A protein surface rich in carboxylates is hard to grip. Its polar groups are well served by water, so a partner must replace the hydrogen bonds it displaces while fitting the nonpolar side chains scattered among them. Here a nanobody (VHH) faces such a site on a PqqD family peptide modification chaperone from Lachnospiraceae.

Target sequence: MKKTEGYIVKRLEDEYLVLPTGKRTEEVNEVISLSETAGFIYLHAEEAENIDELAQIVGKEYGIDSSEVYEDVKSVVKTLQDKRILL

Starting nanobody: QVQLQESGGGLVQAGGSLRLSCAKSGRTSDVDAMGWFRQAPGKEREFVAAILDIGGKKNYADSVKGRFTILRDKGMNTAYLQMNSLEPEDTAVYYCAANSRASLDPDEFSFWGQGTQVTVSS

Co-folded model of the target and the binder:
């Protein structure tokens, strides 16, 4: 899955900040804050071809079967797409 | 910031039931867990229940196990506390809470609502 270009991510303790860079700053003037889980999904999104693979990565991290987190991971991905930081 | 708004509090007879709701708004992507705490007059705030956003795992205080159920509705950005078999000792201000740490640990909650009064009469 592909991330939107023109952002960098910075981890601060228990959250992630997604900051616009370069020309993106002409369109976006705010920092996007993600929870620990949403940030983890964002960072690992390009390692997965689809929601199933991403759910396996998330399930492994949290010690939960991927089938039990699938719908929740799908919901987070939708949120990241709505924020236009994930394609 | 995420904003939390409680509703559903009120007066109920002992043995009765009540359902509390907590709606989250604003930066809801900052929320990994939602929970409920309560504070009776003259007592410290105590943990009641929590639920994770991912996977839906739950944690309950021993004093409410079997009587209270925490539920979520992700489509409505809402958590619920179903309270059954209410006792006068359950009388308190109930606070909705949330964290961004994927944690059920009561000490990890950092976002708070304004509270809703629950009064259980004998």
């Amino acid at each position: 899955m592909k991330k939107t270009e023109g952002y960098i991510v910075k981890r601060l303790e228990d959250e992630y900040l997604v900051l616009p860079t370069g020309k993106r700053t002409e369109e976006v003037n705010e920092v996007i804050s993600l929870s620990e889980t949403a940030g983890f999904i964002y960072l690992h999104a390009e390692e997965a071809e689809n929601i199933d693979e991403l759910a396996q990565i998330v399930g492994k991290e949290y010690g939960i079967d991927s089938s039990e987190v699938y719908e929740d991971v799908k919901s987070v991905v939708k949120t990241l797409q709505d924020k236009r930081i994930l394609l | 910031q995420v904003q939390l708004q409680e509703s559903g509090g009120g007066l109920v007879q002992a043995g009765g039931s009540l359902r509390l709701s907590c709606a989250k708004s604003g930066r809801t992507s900052d929320v990994d867990a939602m929970g409920w705490f309560r504070q009776a007059p003259g007592k410290e705030r105590e943990f009641v229940a929590a639920i994770l956003d991912i996977g839906g795992k739950k944690n309950y205080a021993d004093s409410v196990k079997g009587r209270f159920t925490i539920l979520r509705d992700k489509g409505m950005n809402t958590a619920y506390l179903q309270m059954n078999s209410l006792e006068p000792e359950d009388t308190a201000v109930y606070y909705c809470a949330a964290n961004s740490r994927a944690s059920l640990d009561p000490d990890e909650f950092s976002f708070w609502g304004q509270g809703t009064q629950v009064t259980v009469s004998s």

Residues are numbered sequentially along each chain, without an antibody numbering scheme. Every structure and binding outcome described here is a computed prediction, not a measurement. Each mutant is compared with the parent sequence, the best design up to that point.

## Mutant 1: D32->H

The starting nanobody has no reliably modelled pose, so D32 in its CDR1 has no assignable partners. With histidine there, it is predicted to bind worse. The pose remains unresolved, offering no explanation, and aspartate stays.

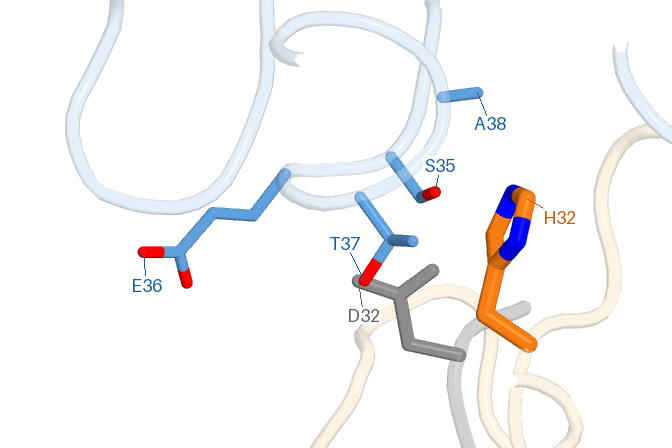
D32->H near target S35, E36, T37 and A38, with the old side chain gray, the new one orange and target residues blue. Dashes in these pictures mark polar contacts in a single prediction; the text counts only contacts that most of the models share.

## Mutant 2: R101->K

This mutation exchanges one cation for another in CDR3, where the contacts of R101 are likewise unknown. Predicted affinity is essentially unchanged. No dependable pose emerges, and arginine is kept.

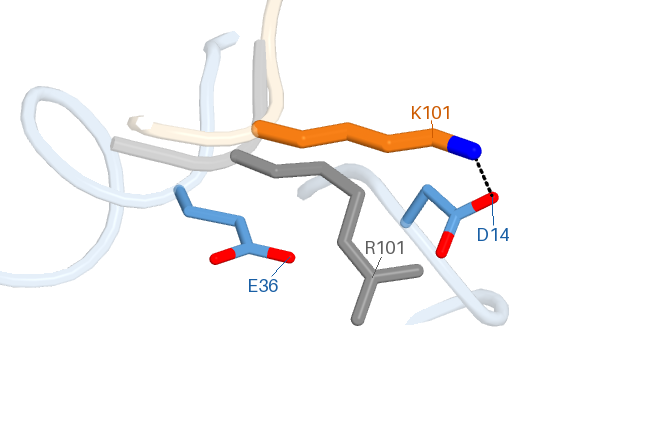
R101->K beside target D14 and E36.

## Mutant 3: G55->I

A branched side chain is added to G55 of CDR2, also without defined partners. The mutant underperforms in silico and is dropped. The loop may need glycine's flexibility, but the docking is too uncertain to tell.

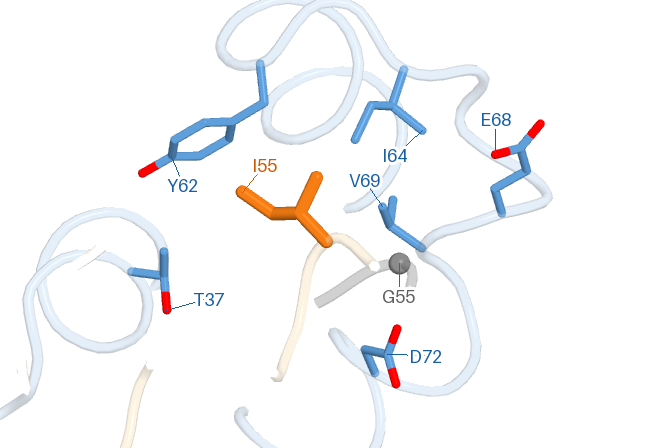
G55->I with target T37, Y62, I64, E68, V69 and D72.

## Mutant 4: S100->L

Leucine replaces S100, a small polar CDR3 residue with no established contacts. Predicted affinity increases, and this becomes the parent sequence. A credible pose now appears, with L100 resting against target D14, E15 and S35 and forming a main-chain hydrogen bond with the backbone of target E36. The larger side chain probably helps seat the loop.

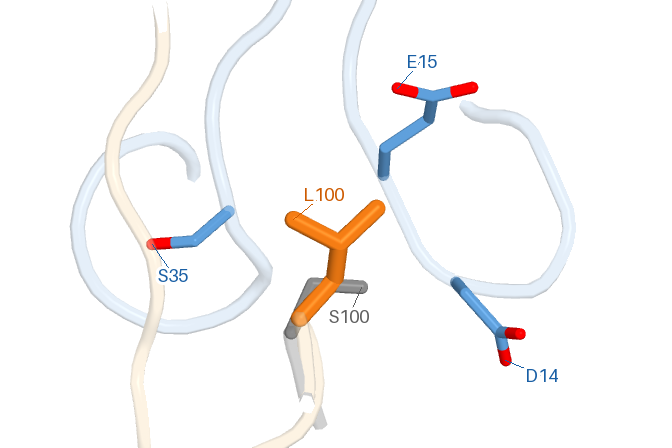
S100->L beside target D14, E15 and S35.

## Mutant 5: D30->Y

Tyrosine replaces D30 of CDR1, which only grazes target S33, L34, S35, A38, T79 and K83. By the model, binding is about as likely as before. The ring lies against target A38 and V76, but the cost of accommodating it may cancel the gain. The mutation is not kept.

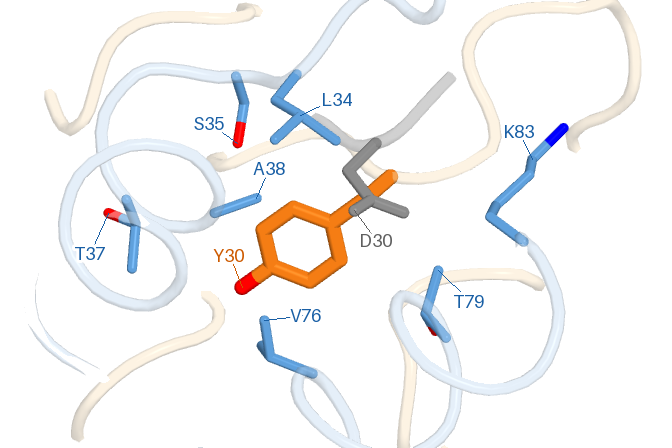
D30->Y with target L34, S35, A38, V76, T79 and K83.

## Mutant 6: D30->S

The same loosely engaged aspartate is shortened to serine. This mutant outperforms the parent sequence in silico and replaces it. S30 hydrogen-bonds to the backbone of target S35, and nanobody K74 gains a salt bridge with target E71. Since tyrosine also removes the charge, the benefit more plausibly comes from a small polar group that fits close to the main chain.

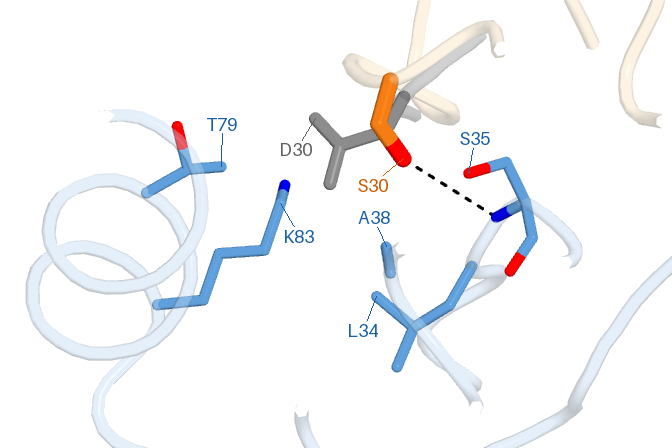
D30->S with target L34, S35, A38, T79 and K83.

## Mutant 7: L100->K

Lysine takes the place of the leucine lying against target D14, E15 and S35. Predicted affinity holds level, and leucine stays. K100 forms a salt bridge with target E15 and a hydrogen bond to S33, keeping the S35 contact and the backbone bond to E36. Elsewhere, nanobody D53 is relieved of its closeness to target D72, but K74 and G75 lose their bonds to target E71 and S75. Gains and losses appear to balance.

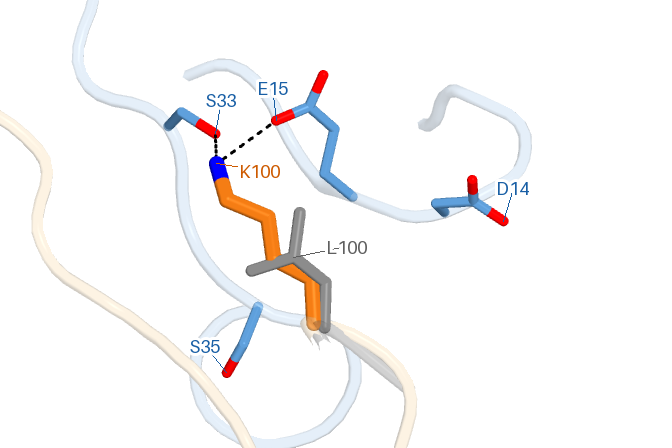
L100->K beside target D14, E15, S33 and S35.

## Mutant 8: G56->Y

G56 of CDR2, in marginal contact with target D72, becomes tyrosine. The mutant is less likely to bind, by the model, and is set aside. The ring merely brushes target E68, while nanobody G75 loses its backbone hydrogen bond to target S75. The added bulk seems to disturb the fit for little return.

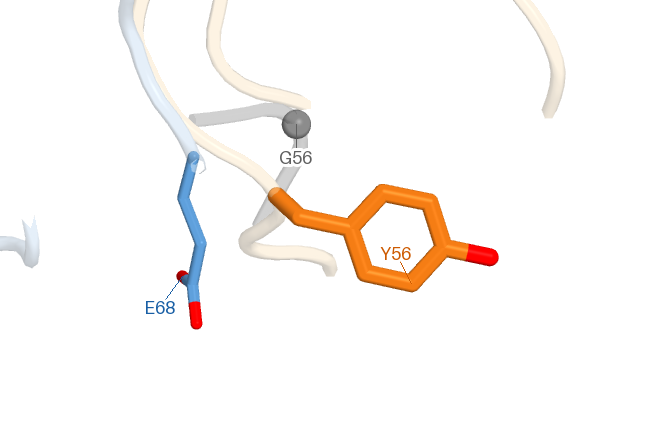
G56->Y near target E68.

## Mutant 9: L100->N

Asparagine puts a polar amide where leucine meets target D14, E15 and S35. Predicted affinity decreases, so leucine remains. N100 keeps the S35 contact and the backbone bond to E36 but lets go of D14 and E15. Target E36 also gains a hydrogen bond from nanobody D32 and loses one with A102. Leucine and lysine both fare better than serine and asparagine, suggesting that this position needs a stretch of hydrocarbon.

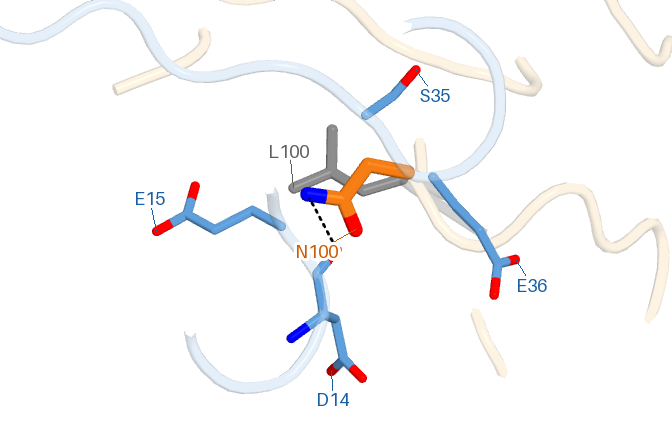
L100->N beside target D14, E15, S35 and E36.

## Mutant 10: D32->F

In the parent sequence, D32 hydrogen-bonds to target S35 and to both the side chain and backbone of T37, despite the like charge of nearby E36. With phenylalanine there, the nanobody is predicted to bind far worse, and the mutation is rejected. The model can no longer place the binder reliably, probably because a bulky nonpolar ring can make none of those bonds.

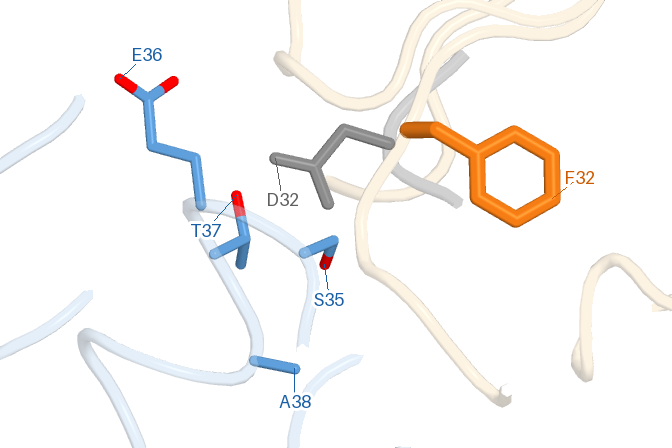
D32->F laid onto the parent sequence's pose, with target S35, E36, T37 and A38.

## Mutant 11: S29->L

Leucine is substituted for S29 of CDR1, which scarcely reaches target T79 and K83. The mutant is predicted to bind better and becomes the parent sequence. L29 nestles among target I32, L34, T79 and K83, and its backbone pairs with that of target S33. Burying this patch while engaging the strand apparently outweighs the loss of the salt bridge between nanobody K74 and target E71.

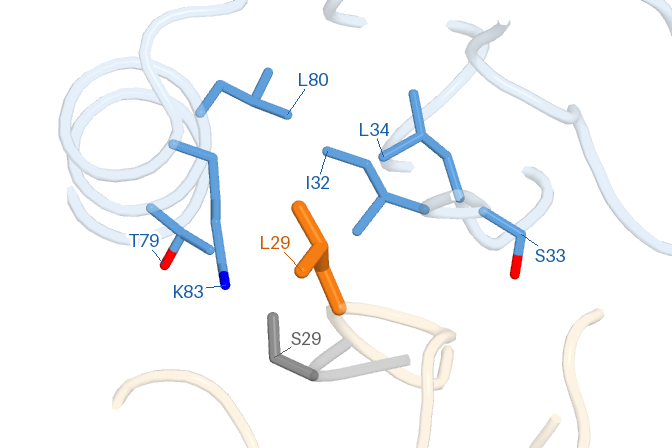
S29->L with target I32, S33, L34, T79, L80 and K83.

## Mutant 12: I54->H

Histidine replaces I54 of CDR2, which sits against target T37, V69 and D72. Predicted affinity decreases sharply, and isoleucine is retained. H54 still touches T37 and V69 and trades D72 for target Y62, a shift that hardly explains so large a loss. A flat, polar imidazole may be costly to bury where an aliphatic branch fits.

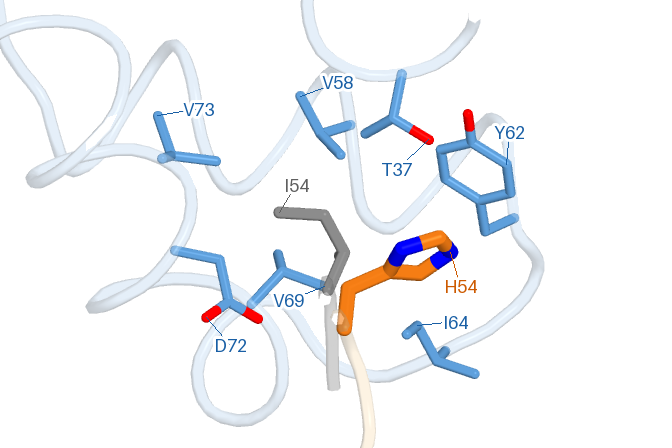
I54->H with target T37, Y62, I64, V69 and D72.

## Mutant 13: A102->Y

A102 of CDR3, which touches target Y62 and bonds through its backbone to target E36, is enlarged to tyrosine. The model finds this mutant more likely to bind, and it is carried forward. Y102 preserves both interactions and also reaches target T37, although nanobody R101 loses contact with E36. Broader coverage by the ring is the likely benefit.

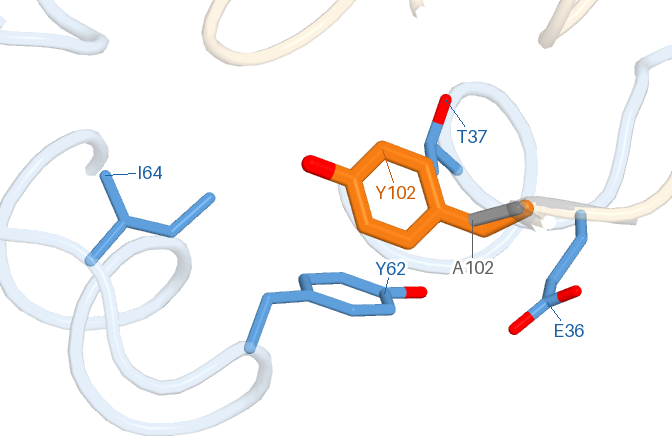
A102->Y beside target E36, T37, Y62 and I64.

## Mutant 14: N99->D

A negative charge is introduced at N99, a CDR3 residue with no persistent target contact. The mutant performs on a par with the parent sequence in silico and is not adopted. D99 also stays clear of the target, which may explain the tolerance. Nanobody T28 and L100 pick up contacts with target S33 and E15, respectively, without evident benefit.

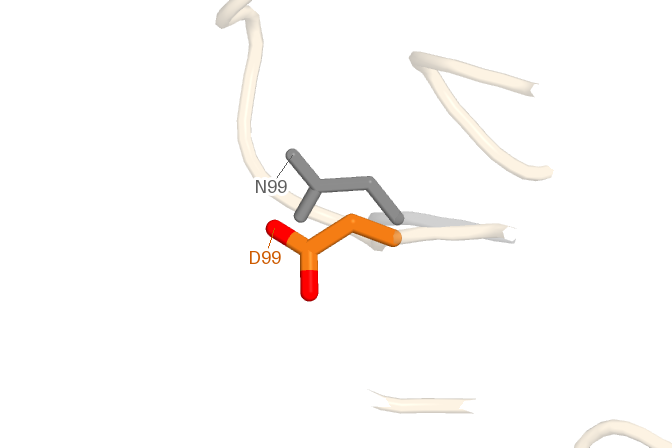
N99->D, with no target residue close enough to be drawn.

## Mutant 15: D32->N

Asparagine keeps the shape but removes the charge of the aspartate bonded to target S35 and T37. The mutant underperforms by a wide margin in silico, so aspartate stays. Yet N32 retains those hydrogen bonds and adds one to the backbone of target E36. Elsewhere, nanobody R27 loses its salt bridge with target E15, T28 meets target S33, and D53 is no longer near target D72.

These contacts do not readily account for the size of the loss. Target E36 and T37 begin a helix, where exposed backbone NH groups favor an anion, so the charge itself may matter. That would also fit the histidine and phenylalanine results.

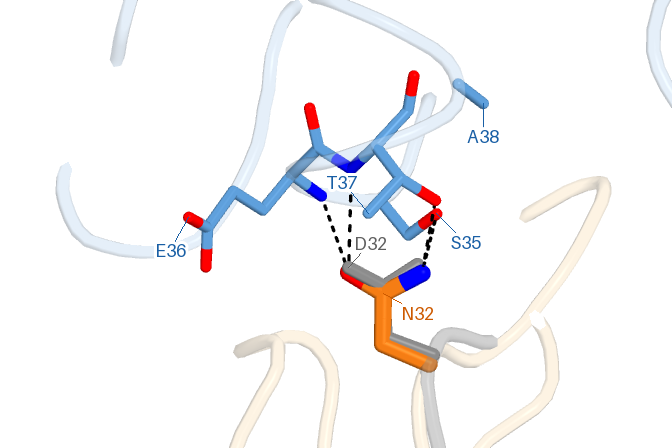
D32->N with target S35, E36, T37 and A38.

## Mutant 16: K58->T

Threonine replaces K58 of CDR2, which has no lasting partner on the target. Predicted binding is much the same, and lysine is kept. T58 is equally disengaged, so the position probably contributes little to recognition.

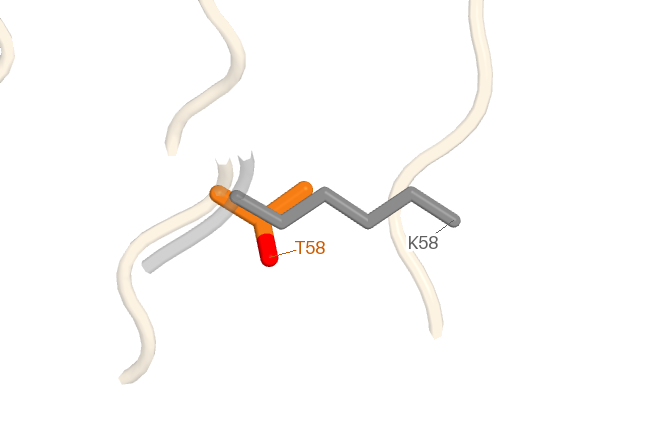
K58->T, with no target residue near enough to show.

## Mutant 17: L29->F

Phenylalanine replaces the leucine lodged among target I32, L34, T79 and K83. The nanobody is predicted to bind worse, and leucine stays. F29 touches only I32 and K83 and loses the backbone pairing with target S33. Nanobody S30 gains a bond to the backbone of target S35 and L100 a contact with target E15, but these do not compensate. Serine seems too small for this hollow, and phenylalanine too large or rigid.

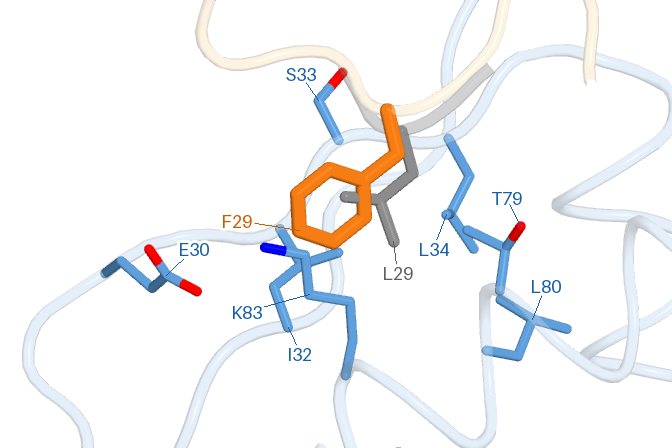
L29->F with target I32, S33, L34, T79, L80 and K83.

## What the target favors

The best design combines S29->L, D30->S, S100->L and A102->Y. It has a confidently modelled interface and is predicted to bind far better than the starting nanobody.

Final sequence: QVQLQESGGGLVQAGGSLRLSCAKSGRTLSVDAMGWFRQAPGKEREFVAAILDIGGKKNYADSVKGRFTILRDKGMNTAYLQMNSLEPEDTAVYYCAANLRYSLDPDEFSFWGQGTQVTVSS

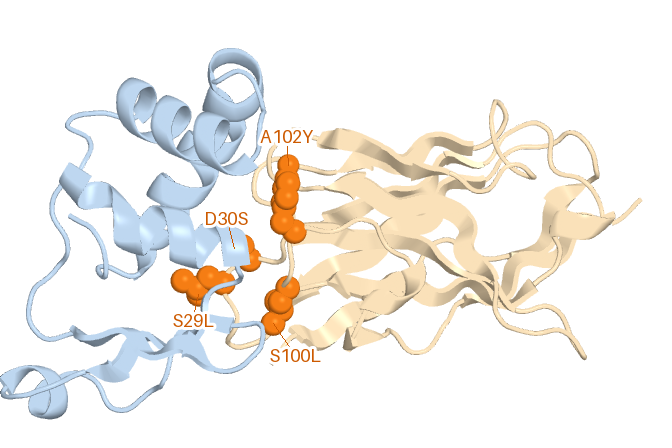
The final complex, with the target pale blue, the nanobody pale orange and the side chains that differ from the start as orange spheres.

The predictions favor a polar center flanked by well-fitted hydrocarbon. At the center, the binder's position 32 calls for aspartate facing target S35 and T37, with a small hydrogen-bonding residue at 30. Around them, the model prefers leucine at 29 for the hollow by target I32 and L34, isoleucine at 54 against target V69, a substantial aliphatic segment at 100, and tyrosine at 102 over target T37 and Y62. Nanobody R27 and R72 form modelled salt bridges with target E15 and D72, though no mutant tests them directly.

The same predictions argue against neutralizing the binder's D32, putting a polar ring at 54, adding aromatic bulk at 29 or 56, or using a short polar residue at 100. Although the site is acidic, a new cation at 100 brings no net predicted gain. What the model favors is close side-chain fit together with hydrogen bonds to the target's backbone.